# Editing a minibinder against a Staphylococcus LysR regulator

The binder covered a mostly helical surface of a LysR family HTH-type transcriptional regulator from Staphylococcus, where aromatic and aliphatic side chains lay among polar and charged ones. The binder itself was a 67-residue minibinder that met this surface with two helices. Nothing was measured experimentally: all structures and binding effects were computed predictions.

Target sequence: MKIIQLEYFLAIVKYNSFTKAAQFLHISQPSLTATIKKMEADLGYDLFTRSTKDIKITEKGIQFYRYASELVSTISIHDGKNV

Starting binder: SRELAIMMVEFAVNFLENYKYDTLYSISQNPDLSDEEKKRQKKEIRKLIKERKKRFFEIMMEDMAAQ

Here is the predicted structure of the unmutated complex.
Amino acid sequence: MKIIQLEYFLAIVKYNSFTKAAQFLHISQPSLTATIKKMEADLGYDLFTRSTKDIKITEKGIQFYRYASELVSTISIHDGKNV
Amino acid sequence: SRELAIMMVEFAVNFLENYKYDTLYSISQNPDLSDEEKKRQKKEIRKLIKERKKRFFEIMMEDMAAQ
Repeated sequence: MKIIQLEYFLAIVKYNSFTKAAQFLHISQPSLTATIKKMEADLGYDLFTRSTKDIKITEKGIQFYRYASELVSTISIHDGKNV
Repeated sequence: SRELAIMMVEFAVNFLENYKYDTLYSISQNPDLSDEEKKRQKKEIRKLIKERKKRFFEIMMEDMAAQ
């Protein structure tokens, strides 16, 4: 698992949309989806539910968010990235 | 879940230790920094990493208590 994957996850949470997050990240939606699926496979848990109309963060996704946000925040402060 | 919390803390601690090591090395090799400035910057990174590791363990303990 890599830090860039955490940044991708956090963008989806921020925009509540794979499409909008992909636009913000300047990547294709299929690439973002594949990255999230890889993370979920490596973790052994789904981070989002996937319906045809809505995505929702899972309980495991909320737990994961606490760690992901803290770690990315640490790097951003030190490297001078203010996100 | 306890399993997710443990996995994430292990990942975070390992990442932070590597980040600290790489940063300390970069500071040591920077020809633009005085010895005094190198010492100050190394102290800052060590303090930041220590505080952040403590934060991750606190989050883990909260998660385990909420189970």

Each design was built on the best one so far, called the reference, and compared with it. The starting binder was the first reference.

## 1. M7->F

Binder M7, in helix 1, rested against target L43. With M7->F, predicted binding held about steady versus the reference. The ring kept L43 and also reached target M1, suggesting room for a larger hydrophobic group but little reward for it. The edit was not kept.

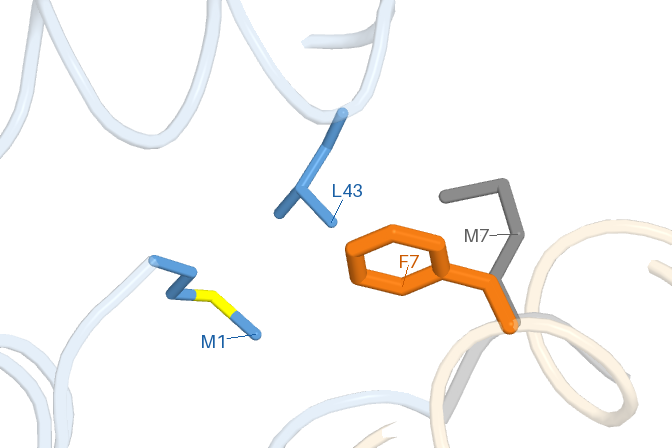
M7->F, with the old side chain in gray, the new one in orange and target M1 and L43 in blue. Dashes in these pictures mark polar contacts in a single prediction; the text counts only contacts that most of the models share.

## 2. S1->Y

Binder S1, in the N-terminal loop, hydrogen-bonded to target Y45, touched K60 and made a backbone hydrogen bond with Q63. In the S1->Y variant, the modelled interaction was greatly weakened. The binder could not be placed reliably, so crowding by the bulky ring was only a guess at the cause. Serine stayed.

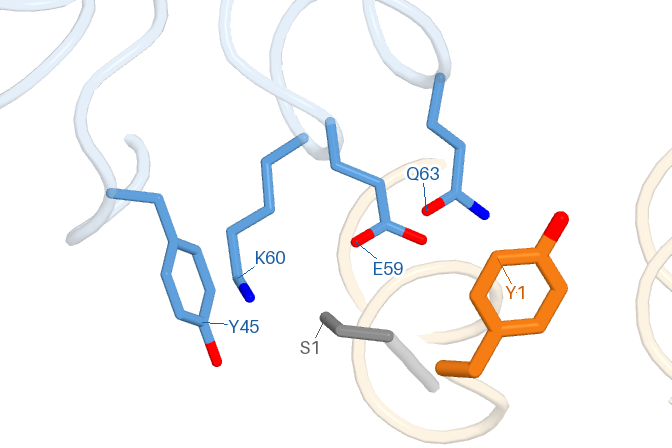
S1->Y beside target Y45, E59, K60 and Q63.

## 3. L16->D

Binder L16, in helix 1, lay against target L71. With L16->D, the binder was predicted to bind far less avidly. No dependable bound arrangement emerged, plausibly because burying a carboxylate against a leucine costs hydration and offers no polar partner. The edit was dropped.

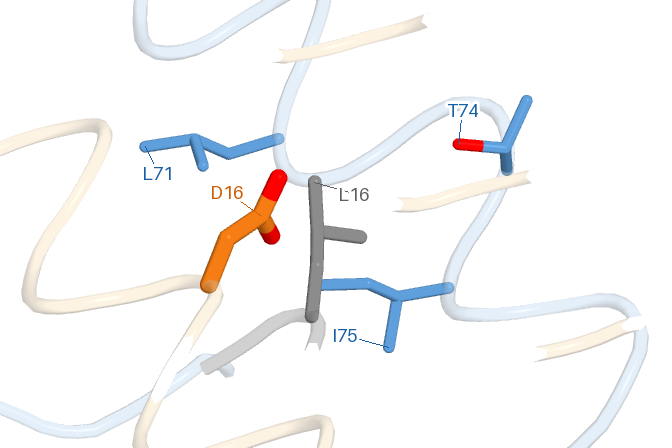
L16->D near target L71, T74 and I75.

## 4. M8->N

Binder M8, in helix 1, contacted target M1, F64 and Y67. The computed affinity of the M8->N variant came out ahead, making it the new reference.

Asparagine still touched target Y67 and formed a hydrogen bond to Y45. Binder M7 gained target Y45, and binder F11 gained target L43 and F64, while binder S1 lost its contacts. The shorter, polar side chain may have let helix 1 settle more favorably while taking over the bond to Y45.

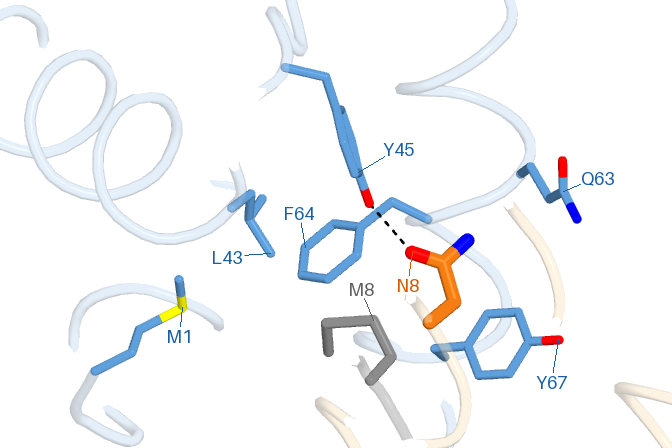
M8->N among target M1, L43, Y45, Q63, F64 and Y67.

## 5. S34->G

Binder S34, in the loop between the helices, had no lasting contact with the target. S34->G appeared inconsequential for predicted binding. Glycine made no steady contact either, and the position was probably too remote to matter. The reference was unchanged.

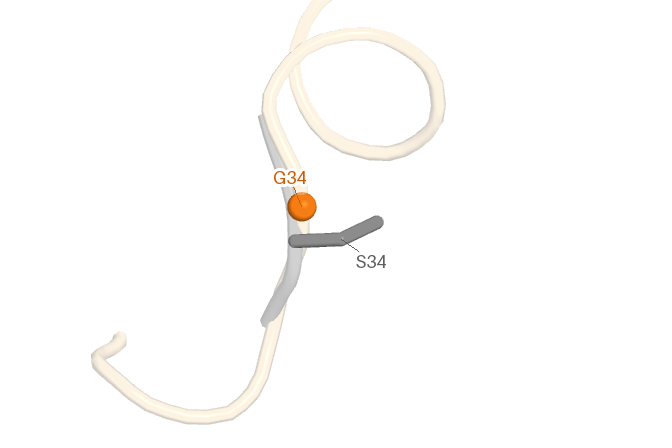
S34->G, with no target residue close enough to be drawn.

## 6. M60->K

Binder M60, in helix 2, only grazed target Y67. According to the structural model, M60->K left binding essentially unaffected. Lysine brushed the same ring, presumably leaving its charge in solvent. Methionine was retained.

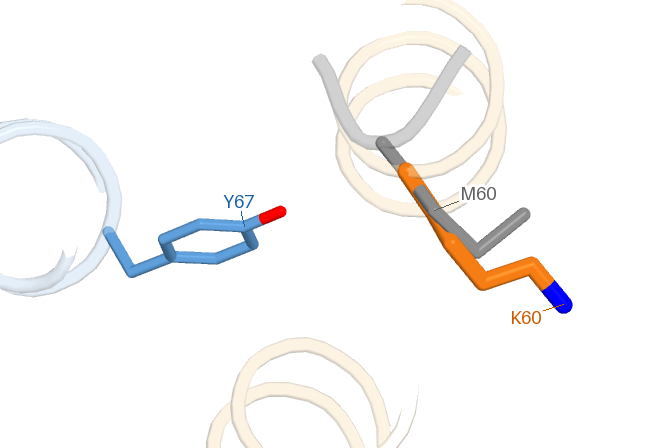
M60->K next to target Y67.

## 7. D63->W

Binder D63, in helix 2, lay against target Q63, hydrogen-bonded to Q63 and Y67, and formed a salt bridge with R66. With D63->W, predicted binding deteriorated versus the reference. Tryptophan kept only the packing against Q63, and binder F11 lost target L6. Added bulk apparently could not replace the carboxylate's polar network, and the edit was discarded.

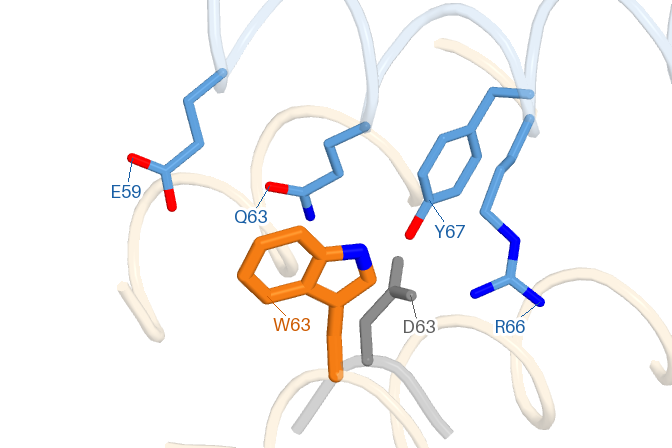
D63->W with target E59, Q63, R66 and Y67.

## 8. I45->L

Binder I45, in helix 2, leaned on target H78. In the I45->L variant, the modelled interaction was preserved. Leucine met the same histidine, suggesting that either branching pattern suited this contact. Isoleucine stayed.

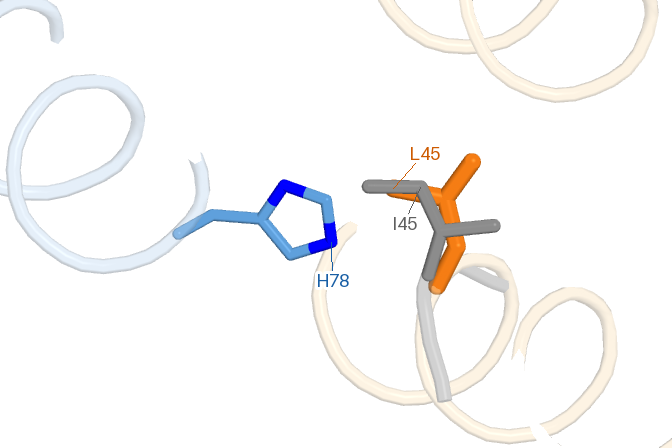
I45->L beside target H78.

## 9. F56->W

Binder F56, in helix 2, sat against target Y67, E70 and L71. With F56->W, the binder was expected to bind much less avidly.

Tryptophan touched the same residues, but contacts farther along the helix disappeared: binder I59 left target Y67, binder E62 lost its salt bridge to target R66, and binder D63 lost its hydrogen bond to target Q63. The larger ring may have wedged that end of the helix away. The edit was rejected.

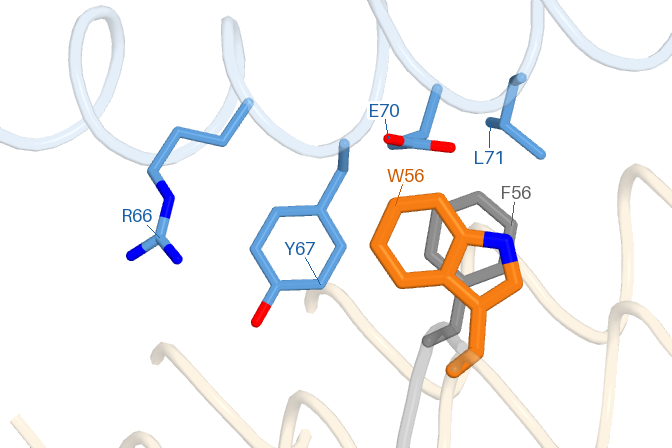
F56->W among target R66, Y67, E70 and L71.

## 10. F11->G

Binder F11, in helix 1, nestled among target M1, L6, L43, F64 and L71. The predicted affinity of the F11->G variant came out far behind the reference. Glycine held none of these contacts. Removing the ring probably left a hydrophobic hollow unfilled, and glycine may also have loosened the helix. Phenylalanine was retained.

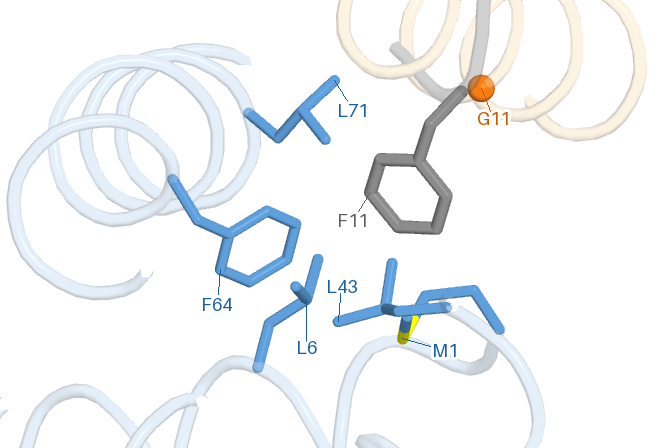
F11->G with target M1, L6, L43, F64 and L71.

## 11. N8->K

Binder N8 hydrogen-bonded to target Y45 and touched Y67. N8->K appeared strongly detrimental to computed binding. The resulting complex was too uncertain for its contacts to be read. Since the similarly long methionine had been accommodated here, a charge in partly hydrophobic surroundings seemed a likelier cause than length alone. Asparagine stayed.

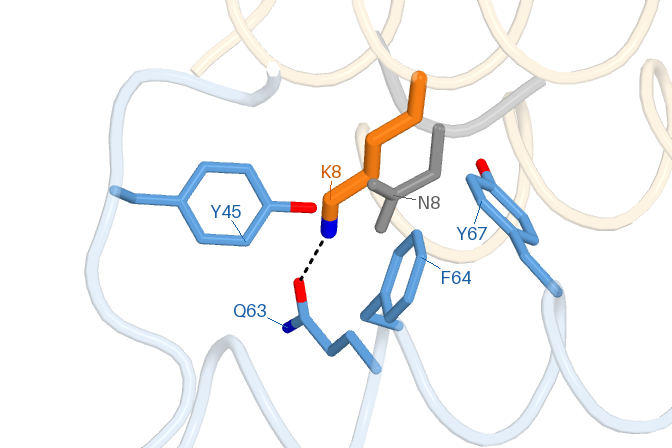
N8->K near target Y45, Q63, F64 and Y67.

## 12. A12->L

Binder A12, in helix 1, touched target L71. According to the structural model, A12->L sharply decreased binding.

Leucine met target F64 and Y67 instead. Binder F11 traded target L6 and L71 for D42, and binder Y19 lost its packing against target H78. This suggested that extra bulk in a tight space had displaced helix 1. The edit was dropped.

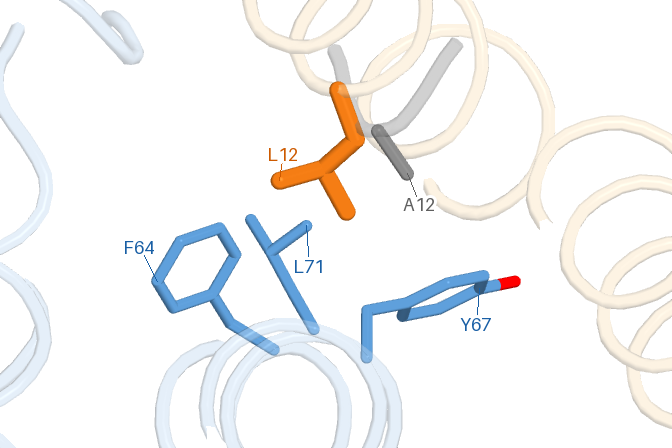
A12->L beside target F64, Y67 and L71.

## 13. E62->D

Binder E62, in helix 2, formed a salt bridge with target R66. With E62->D, predicted binding held roughly steady. Aspartate kept the bridge, perhaps because the flexible arginine could follow a shorter acid. The reference kept glutamate.

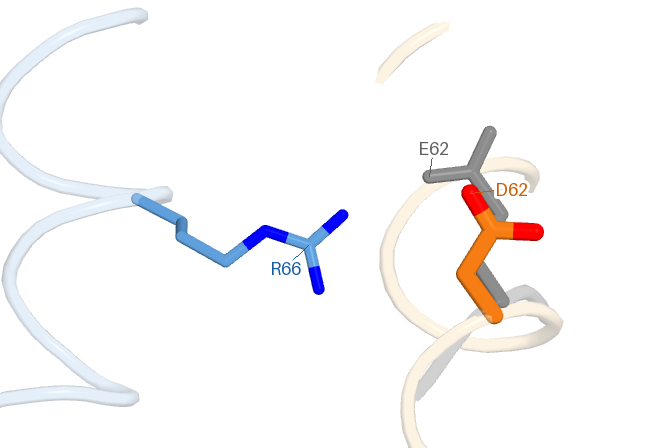
E62->D next to target R66.

## 14. I59->M

In the reference, binder I59 in helix 2 contacted target Y67. In the I59->M variant, the modelled interaction was strengthened. Methionine kept Y67 and extended to target R66 and E70, which isoleucine had touched in the starting binder but no longer did. The longer, unbranched side chain likely followed this surface more closely. This design, carrying N8 and M59, became the reference.

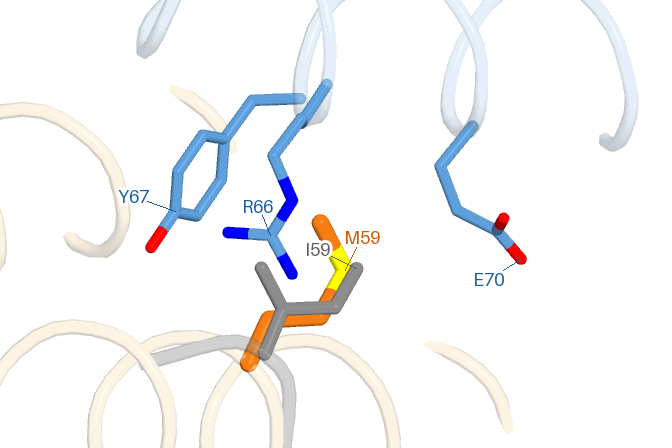
I59->M with target R66, Y67 and E70.

## 15. A12->V

Binder A12 still rested on target L71. With A12->V, the binder was predicted to bind less avidly. Valine kept L71, and both it and binder D63 gained packing against target Y67, but binder F11 lost L71. As with leucine, the position seemed short of room, and valine's poor fit to helices may have contributed. Alanine stayed.

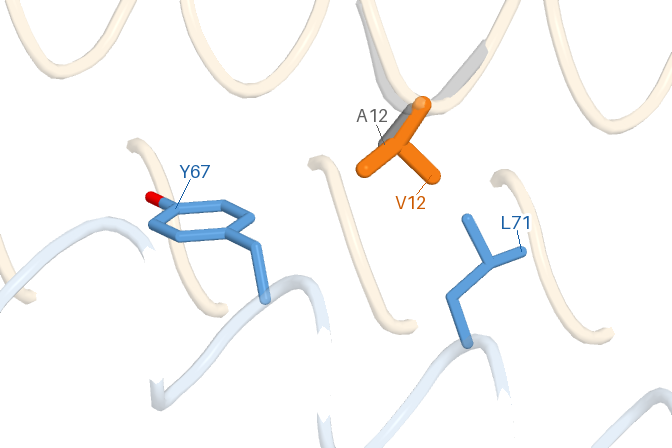
A12->V near target Y67 and L71.

## 16. M7->F, V9->Y, L16->F and F56->L

In binder helix 1, M7 touched target Y45, V9 touched target Y67 and L16 touched target L71. In helix 2, F56 lay against target Y67, E70 and L71. With M7->F, V9->Y, L16->F and F56->L together, computed affinity came out ahead of the reference, and all four edits were kept.

Binder F7 spanned target L43 and Y45, and binder F16 covered target L71 and T74. Binder Y9 only skimmed target Y67, while binder L56 held target Y67 and E70 but gave up L71. Elsewhere, binder A12 gained target Y67, and binder F11 lost target L6 and L71.

Larger rings on helix 1 may have complemented a smaller side chain on helix 2, but no single edit could be credited. Only M7->F had been tried alone, on the starting binder, where it made little predicted difference.

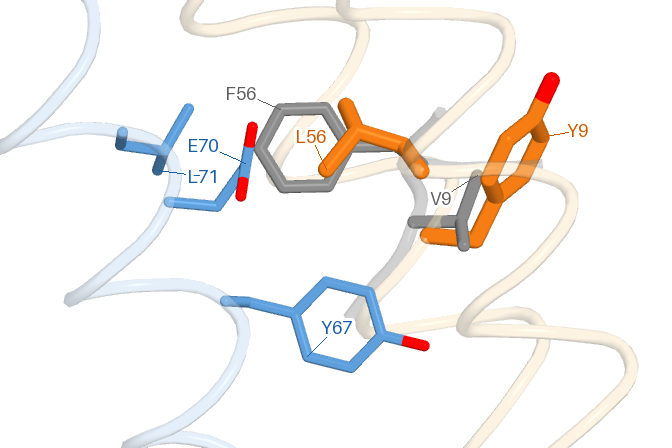
F56->L and V9->Y with target Y67, E70 and L71.

## The resulting binder

Design 16 was the best overall, combining M7->F, M8->N, V9->Y, L16->F, F56->L and I59->M. Its predicted binding was far better than that of the starting binder, and its interface was modelled with confidence.

Final sequence: SRELAIFNYEFAVNFFENYKYDTLYSISQNPDLSDEEKKRQKKEIRKLIKERKKRLFEMMMEDMAAQ

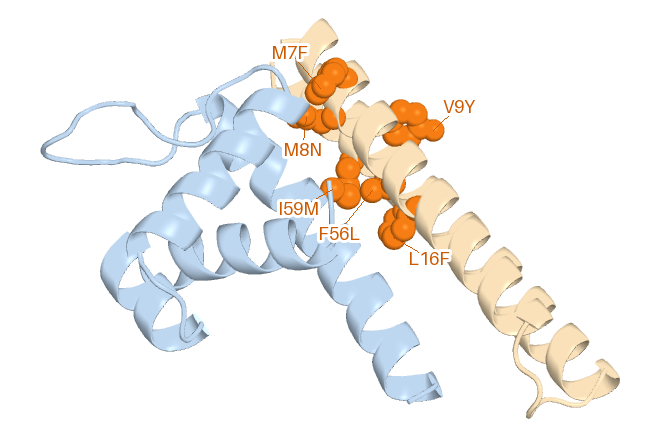
The whole final complex, with the target in pale blue, the binder in pale orange and the side chains that differ from the start as orange spheres.

## What the target wants from a binder

The predictions favored a hydrophobic face on binder helix 1: F11 against target M1, L43 and F64, a small alanine at 12, and a nonpolar residue at 16 over target L71. At binder position 8, they preferred a short, neutral amide bonding to target Y45. Binder F15 and Y19, never edited, extended this face to target I75, H78 and D79.

On binder helix 2, they favored methionine at 59 across target R66, Y67 and E70, a hydrophobic residue no larger than phenylalanine at 56, and aspartate at 63 paired with target R66. Either acid served at 62, and the swaps tried at 34, 45 and 60 mattered little.

The predictions argued against lysine at binder position 8, aspartate at 16, loss of the ring at 11, and added bulk at 1, 12, 56 or 63. A larger side chain could keep or add contacts of its own while its neighbors lost theirs, so the fit of the whole helix was the better guide.